Interviewer: The target is a DUF4258 domain-containing protein from Rhodospirillaceae.

Target sequence: MARRNVPTPIFPAHTKRLHALVSAHDCGFKYTFHALEEMTKADILRNDVEYVLRRATVQKVEQNQFEETWNCVGSDMDERRLEIVVVAYEREIKIKIITAWVRRP

Starting nanobody, numbered sequentially along the chain: DVQLVESGGGSVQAGGSLRLSCAASGRTRWADEEAWFRQAPGKEREFVVAIDWHRGRTSYADSVKGRFTISVDNAKDTVYLQMNSLKPEDTAVYYCAAQGWDLPQNEEKLYWGLGTQVTVSS

Designer: Every structure and binding effect we discuss is inferred by computation, not observed.

Interviewer: The first mutant is Glu33Val/Ser59Gln/Gln99Ile. The binder's Glu33 lies against target Thr32 and Phe33, hydrogen-bonding to the latter's backbone. Ser59 bonds to target His34, and Gln99 bonds to the target's Tyr31 backbone and touches Phe33. Does binding improve?

Designer: No, it is predicted to bind worse, with no reliable placement on the target. All three positions supplied hydrogen bonds, which may matter, but their effects can't be separated.

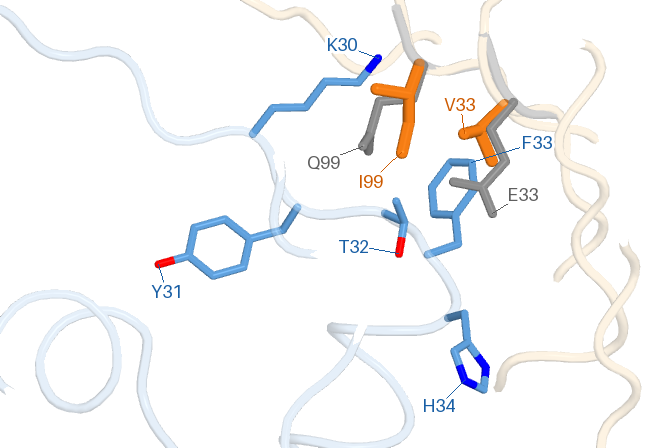
Glu33Val and Gln99Ile overlaid on the earlier pose near target Lys30 through His34, with old side chains gray, new ones orange and target residues blue. The close-ups each come from a single predicted structure, whose polar contacts are dashed; the text follows the consensus of the predictions, so the two can differ.

Interviewer: Take Gln99Leu alone, replacing that CDR3 glutamine beside target Tyr31 and Phe33. Better, worse or the same?

Designer: Worse, by prediction, and the pose is uncertain. Leucine's side chain cannot hydrogen-bond, so perhaps this version of the binder depends on the link to Tyr31.

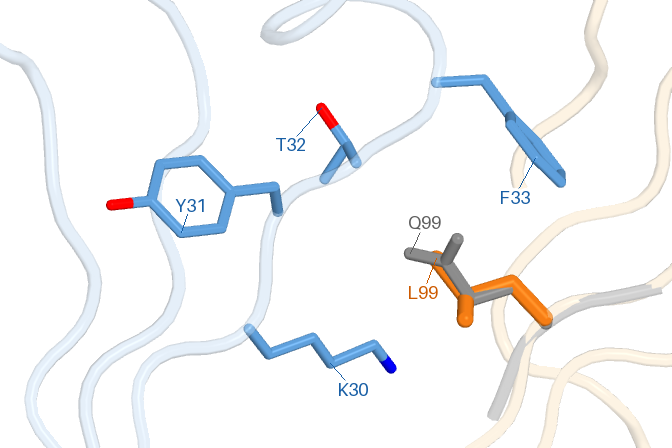
Gln99Leu overlaid on the earlier pose, by target Lys30, Tyr31, Thr32 and Phe33.

Interviewer: With Ser59 bonded to target His34, Ala97 against target Phe33 and Gly100 grazing target Lys30, would Ser59Gly/Ala97Arg/Gly100Val be a step backward?

Designer: Yes, predicted binding worsens, and no dependable pose emerges. Losing the serine hydroxyl or crowding Phe33 with arginine could each hurt, as could stiffening the loop with valine.

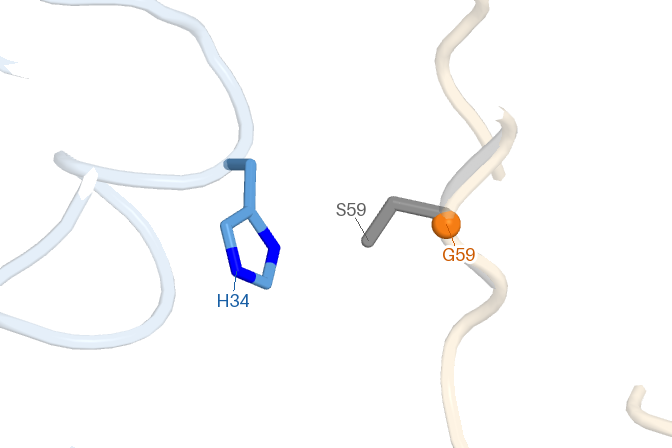
Ser59Gly overlaid on the earlier pose beside target His34.

Interviewer: In CDR1, Asp32 forms a salt bridge with target Lys30. Does Asp32Gly retain, exceed or fall short of the starting binding?

Designer: It falls short in the prediction, without a settled pose. Glycine removes the lysine's charge partner and loosens the backbone, and either could be the cost.

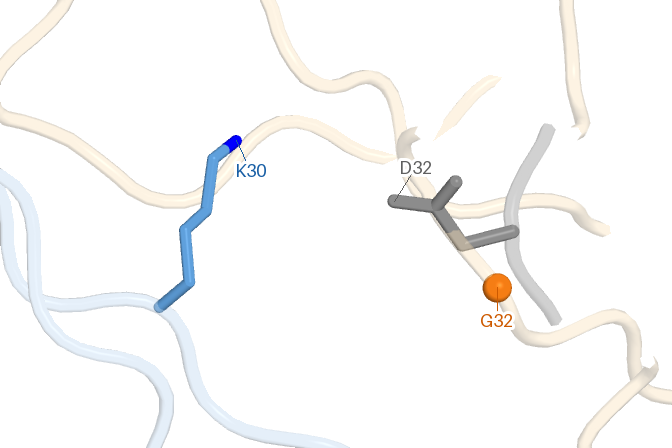
Asp32Gly beside target Lys30.

Interviewer: Next is Glu34Asp/Ala35Ser/Gly100Arg. Glu34 brushes target Phe33, Ala35 sits against it, and Gly100 brushes target Lys30. Does the binder attach better?

Designer: No, it is expected to attach less well, and its position is unresolved. A hydroxyl by the aromatic ring or an arginine near the lysine might be unfavorable, but neither is isolated here.

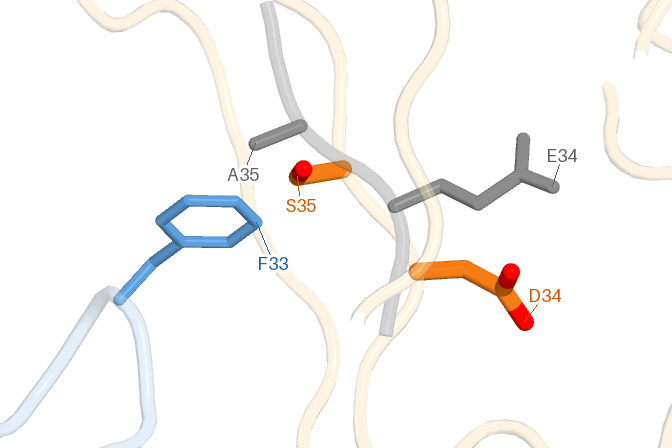
Ala35Ser and Glu34Asp near target Phe33.

Interviewer: Glu33Asp shortens the CDR1 acid that touches target Thr32 and Phe33 and bonds to the Phe33 backbone. Harmful or helpful?

Designer: Helpful, the prediction says, so this becomes the working design. Asp33 keeps those contacts and adds a salt bridge to target Lys30. The binder's Gln99 also reaches Lys30, while its Arg55 leaves target Phe66. The shorter acid probably fits this spot more neatly.

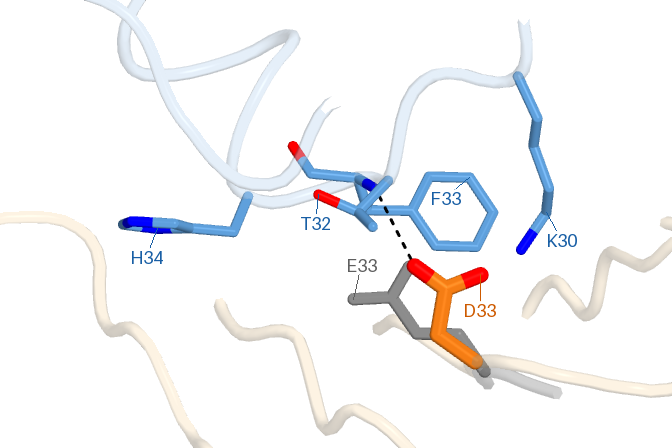
Glu33Asp with target Lys30, Thr32, Phe33 and His34.

Interviewer: Gln99 now touches target Lys30 and Phe33 and still bonds to the Tyr31 backbone. Does Gln99Leu improve binding here?

Designer: No, predicted binding stays about the same, so Gln99 remains. Leucine rests on target Thr32 and Phe33, while the binder's Glu108 takes over the bond to Tyr31 and pairs with target Arg46. That handover may offset the loss.

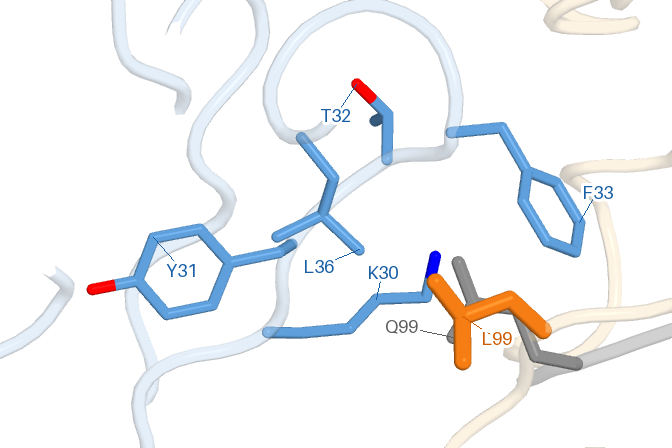
Gln99Leu among target Lys30, Tyr31, Thr32, Phe33 and Leu36.

Interviewer: Glu34 and Ala98 only skim target Phe33, and Arg57 in CDR2 leans on target His34 and Ile98. Is Glu34Gly/Arg57Ser/Ala98Pro better, worse or the same?

Designer: Far worse, as modelled, with no credible pose. Serine lacks arginine's reach, and glycine and proline could disturb the strands anchoring the loops. The blame can't be assigned.

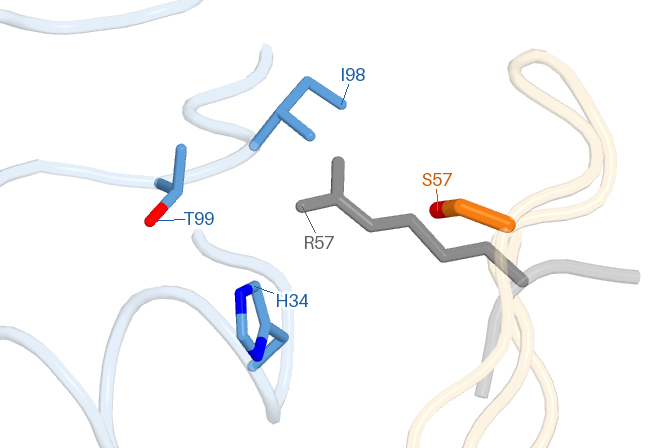
Arg57Ser near target His34, Ile98 and Thr99.

Interviewer: Would Ala98Leu, at that CDR3 position on the fringe of target Phe33, be a step backward?

Designer: No, a predicted step forward, and Leu98 joins Asp33 in the working design. Leucine itself still hardly reaches Phe33. The gains come in CDR1: Arg29 pairs with target Glu92, and Trp30 meets target Tyr89 and bonds through its backbone to target Lys30. The binder's Leu103 leaves Glu92. I suspect the larger side chain acts indirectly, by supporting the loops.

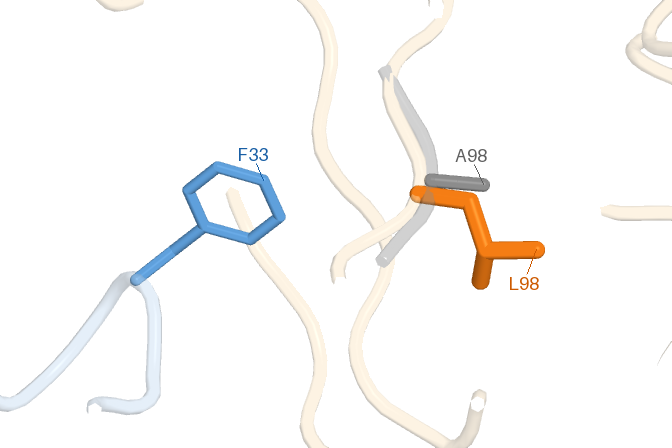
Ala98Leu near target Phe33.

Interviewer: Gly100 makes only glancing contact with target Lys30. Does Gly100Arg retain, exceed or fall short of the working design's binding?

Designer: It is computed to fall short. Arginine finds no lasting partner and the binder shifts. Its Trp30 moves to target Phe66 and His54 bonds to target Glu67, but the recent CDR1 gains vanish. A long, positive side chain may fit poorly so near Lys30.

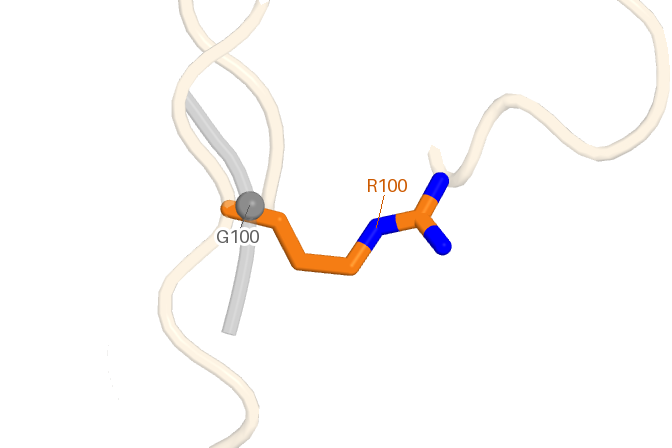
Gly100Arg, with the old binder overlaid on the new pose and no target residue close enough to draw.

Interviewer: With Leu98 present, Gln99 touches target Lys30 and Phe33, bonds to the Tyr31 backbone, and uses its own backbone to bond to Lys30. Does Gln99Leu attach better now?

Designer: No, less well, by prediction. Leucine keeps the Lys30 bond and Phe33 contact but loses the Tyr31 bond. The binder's Asp52 gains a salt bridge to target Lys96, while His54 leaves target Phe66. This position's preference seems to depend on its surroundings.

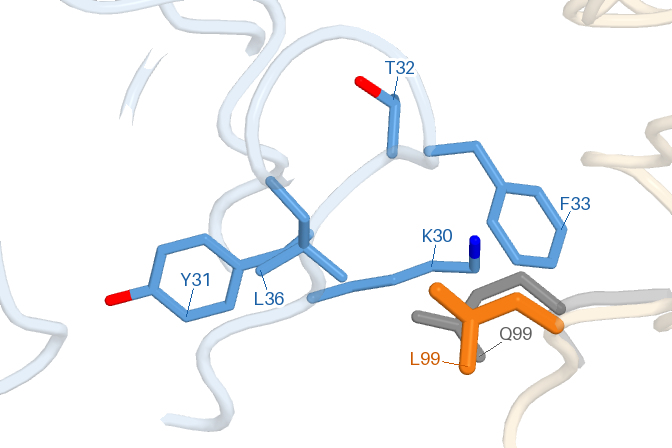
Gln99Leu with target Lys30, Tyr31, Thr32, Phe33 and Leu36.

Interviewer: Asp33 lies against target Thr32 and Phe33, bonded to the Phe33 backbone. Is Asp33Thr harmful or helpful?

Designer: Very harmful, the prediction suggests, and no trustworthy pose remains. Threonine is neutral and branched, so it probably cannot reproduce the carboxylate's hold on that backbone.

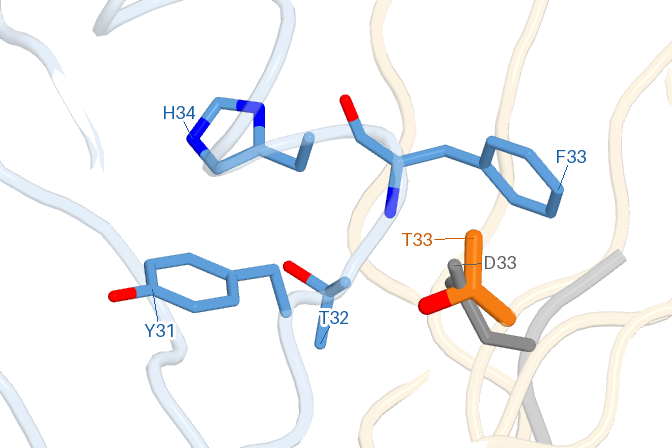
Asp33Thr overlaid on the earlier pose, by target Tyr31, Thr32, Phe33 and His34.

Interviewer: Further along CDR3, Leu103 grazes target Lys94, and Asn106 hydrogen-bonds to that lysine and the target's Asp26 backbone. Does Leu103Val/Asn106Arg improve binding?

Designer: No, predicted binding is much worse. The pose moves, both new residues merely skim target Glu92, and the binder's Arg29 and Trp30 lose their holds. Trading asparagine's bonds for a positive charge near Lys94 is a plausible cause, though valine may contribute.

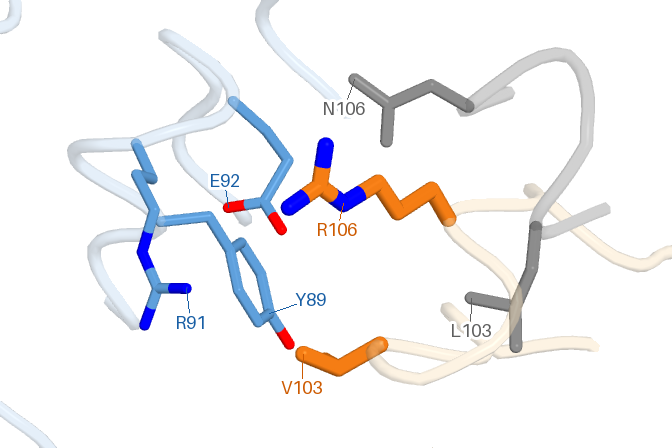
Leu103Val and Asn106Arg, with the old binder overlaid on the new pose near target Tyr89, Arg91 and Glu92.

Interviewer: Trp101 in CDR3 spreads across target Gly28, Phe29, Lys30 and Lys94. Is Trp101Tyr better, worse or the same?

Designer: Far worse in the prediction, with no clear docking position. Tryptophan's broad ring can cover the flat patch at glycine and the lysines' hydrocarbon stems. Tyrosine likely covers too little.

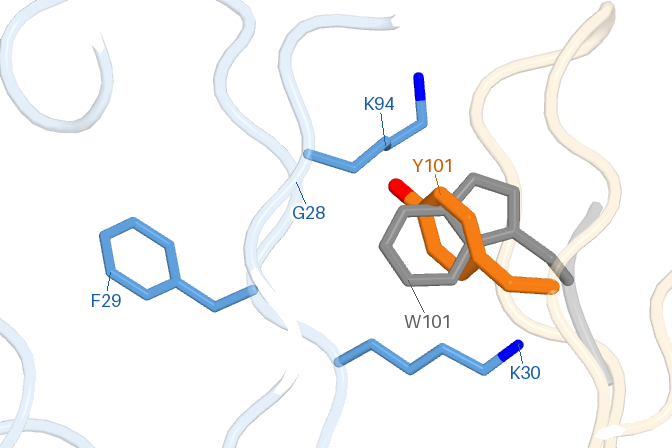
Trp101Tyr with target Gly28, Phe29, Lys30 and Lys94.

Interviewer: Ala35 sits directly against target Phe33. Would Ala35Met be a step backward?

Designer: Yes, modelled binding worsens sharply and the pose becomes unreliable. Methionine is hydrophobic, but it probably fills the space the target's ring needs.

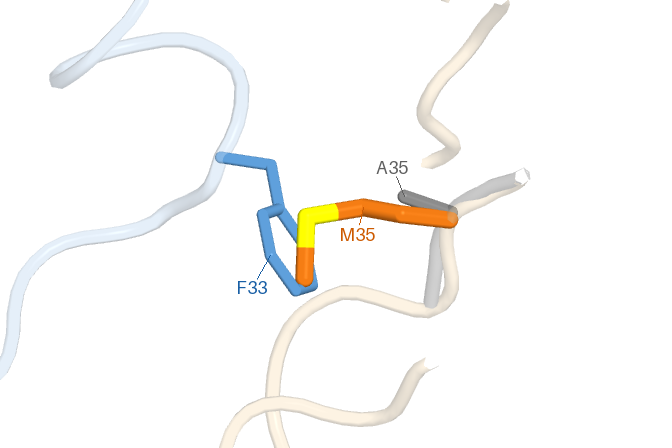
Ala35Met overlaid on the earlier pose beside target Phe33.

Interviewer: Asp33Glu restores the original acid at the contact with target Thr32 and Phe33. Does it retain, exceed or fall short of the working design's binding?

Designer: It is predicted to fall short. Glutamate makes the same local contacts, but the binder's Arg29 loses target Glu92, and Trp30 loses target Lys30 and Tyr89. The extra length may displace CDR1, which fits aspartate's earlier advantage.

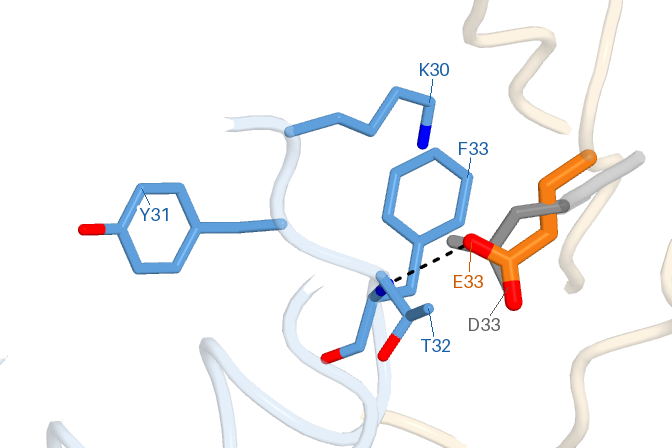
Asp33Glu with target Lys30, Tyr31, Thr32 and Phe33.

Interviewer: Trp30 rests on target Tyr89, Glu92 and Lys94, with its backbone bonded to target Lys30. Does Trp30Glu attach better?

Designer: No, it is expected to attach less well. Glutamate only brushes Lys30. The binder also loses Arg29's salt bridge, Gln99's bond to Lys30 and Glu108's bond to target Tyr31. Removing the ring and putting an acid near Glu92 may unsettle both loops.

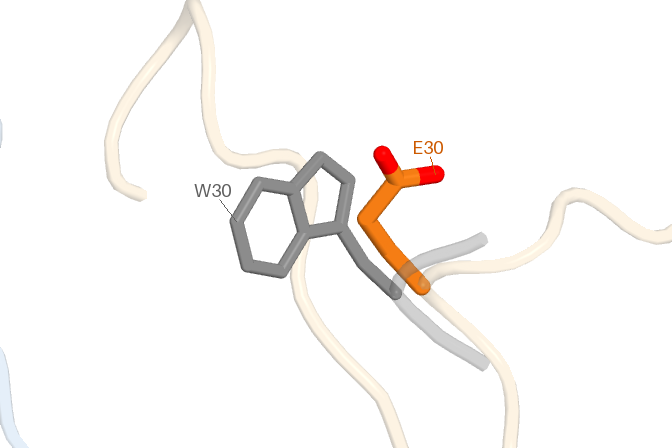
Trp30Glu, with the old binder overlaid on the new pose and no target residue near enough to show.

Interviewer: Now Gln99Leu/Glu108Gln. Both binder residues touch target Lys30 and bond to the Tyr31 backbone. Gln99 also bonds to Lys30 and meets Phe33, while Glu108 pairs with target Arg46. Harmful or helpful?

Designer: Very helpful, by prediction, and both enter the working design. Leu99 lies on target Thr32 and Phe33. Gln108 gives up the salt bridge but keeps the Tyr31 bond and nestles against Lys30 and Tyr31. Target Lys96 switches partners from the binder's Asp32 to Asp52, with the binder's Arg55 now close by.

Leucine alone was predicted to hurt this same design, so Gln108 makes the difference, though it is never tried alone. A neutral amide may serve the Tyr31 backbone better than an acid, freeing position 99 to be hydrophobic.

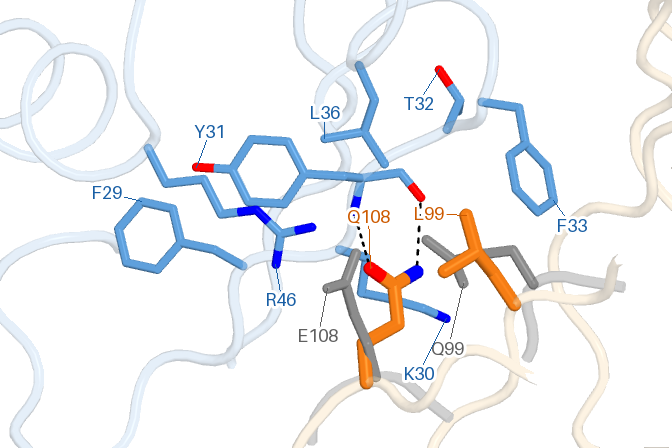
Gln99Leu and Glu108Gln with target Phe29 through Phe33, Leu36 and Arg46.

Interviewer: Arg55 in CDR2 touches target Phe66, bonds to its backbone and pairs with Glu67, while sitting near the positive Lys96. Leu98 skims target Phe33, and Gly100 has no stable contact. Does Arg55Asn/Leu98Met/Gly100Ala improve binding?

Designer: Yes, predicted binding goes up, and all three are kept. Asn55 touches Phe66 and hydrogen-bonds to Glu67 without repelling Lys96, and the binder's Asp32 settles against target Lys30. Met98 and Ala100 contribute almost no contact. Charge relief is plausible, but no single mutation can take the credit.

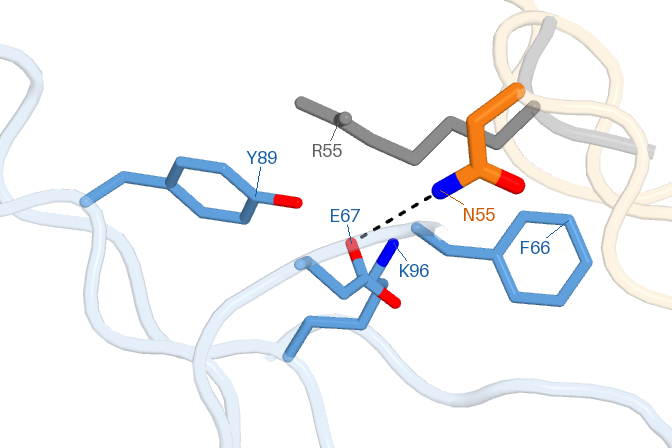
Arg55Asn with target Phe66, Glu67, Tyr89 and Lys96.

Interviewer: Which design comes out best?

Designer: That last mutant, Glu33Asp/Arg55Asn/Ala98Met/Gln99Leu/Gly100Ala/Glu108Gln relative to the start. It is predicted to bind far better than the original, with a confidently modelled interface.

Final sequence: DVQLVESGGGSVQAGGSLRLSCAASGRTRWADDEAWFRQAPGKEREFVVAIDWHNGRTSYADSVKGRFTISVDNAKDTVYLQMNSLKPEDTAVYYCAMLAWDLPQNEQKLYWGLGTQVTVSS

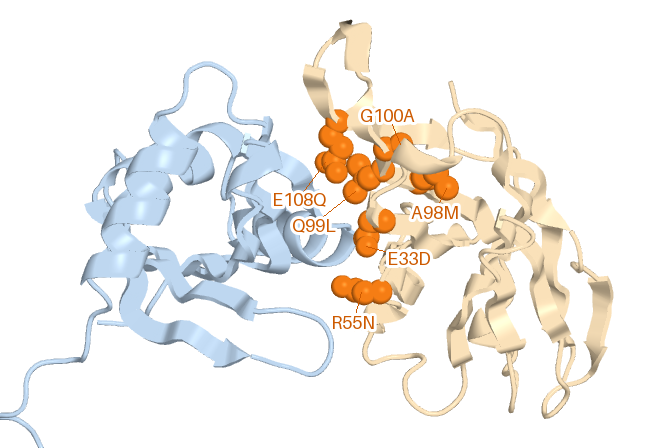
The whole final complex, with the target pale blue, the binder pale orange and side chains that differ from the start as orange spheres.

Interviewer: What does this target want from a binder?

Designer: The predictions favor a hydrophobic pocket around target Phe33, with small Ala35, Ala50 and Ala97 leaving room and Phe37, Leu99 and Leu110 lining it. Leu99 pays off only alongside Gln108, which bonds to the target's Tyr31 backbone.

They also favor aspartate at binder position 33 for the Phe33 backbone, Asp32 for target Lys30, and tryptophan at 101 across target Gly28, Lys30 and Lys94. In CDR2, Ser59 bonds to target His34, Asp52 pairs with target Lys96, and Asn55 and Arg57 engage target Phe66 and Glu67. Position 98 seems to benefit indirectly from a larger hydrophobic residue.

The predictions argue against bulk at binder position 35, arginine at 100, glycine at 32, threonine or glutamate at 33, glutamate at 30, and even tyrosine in place of Trp101.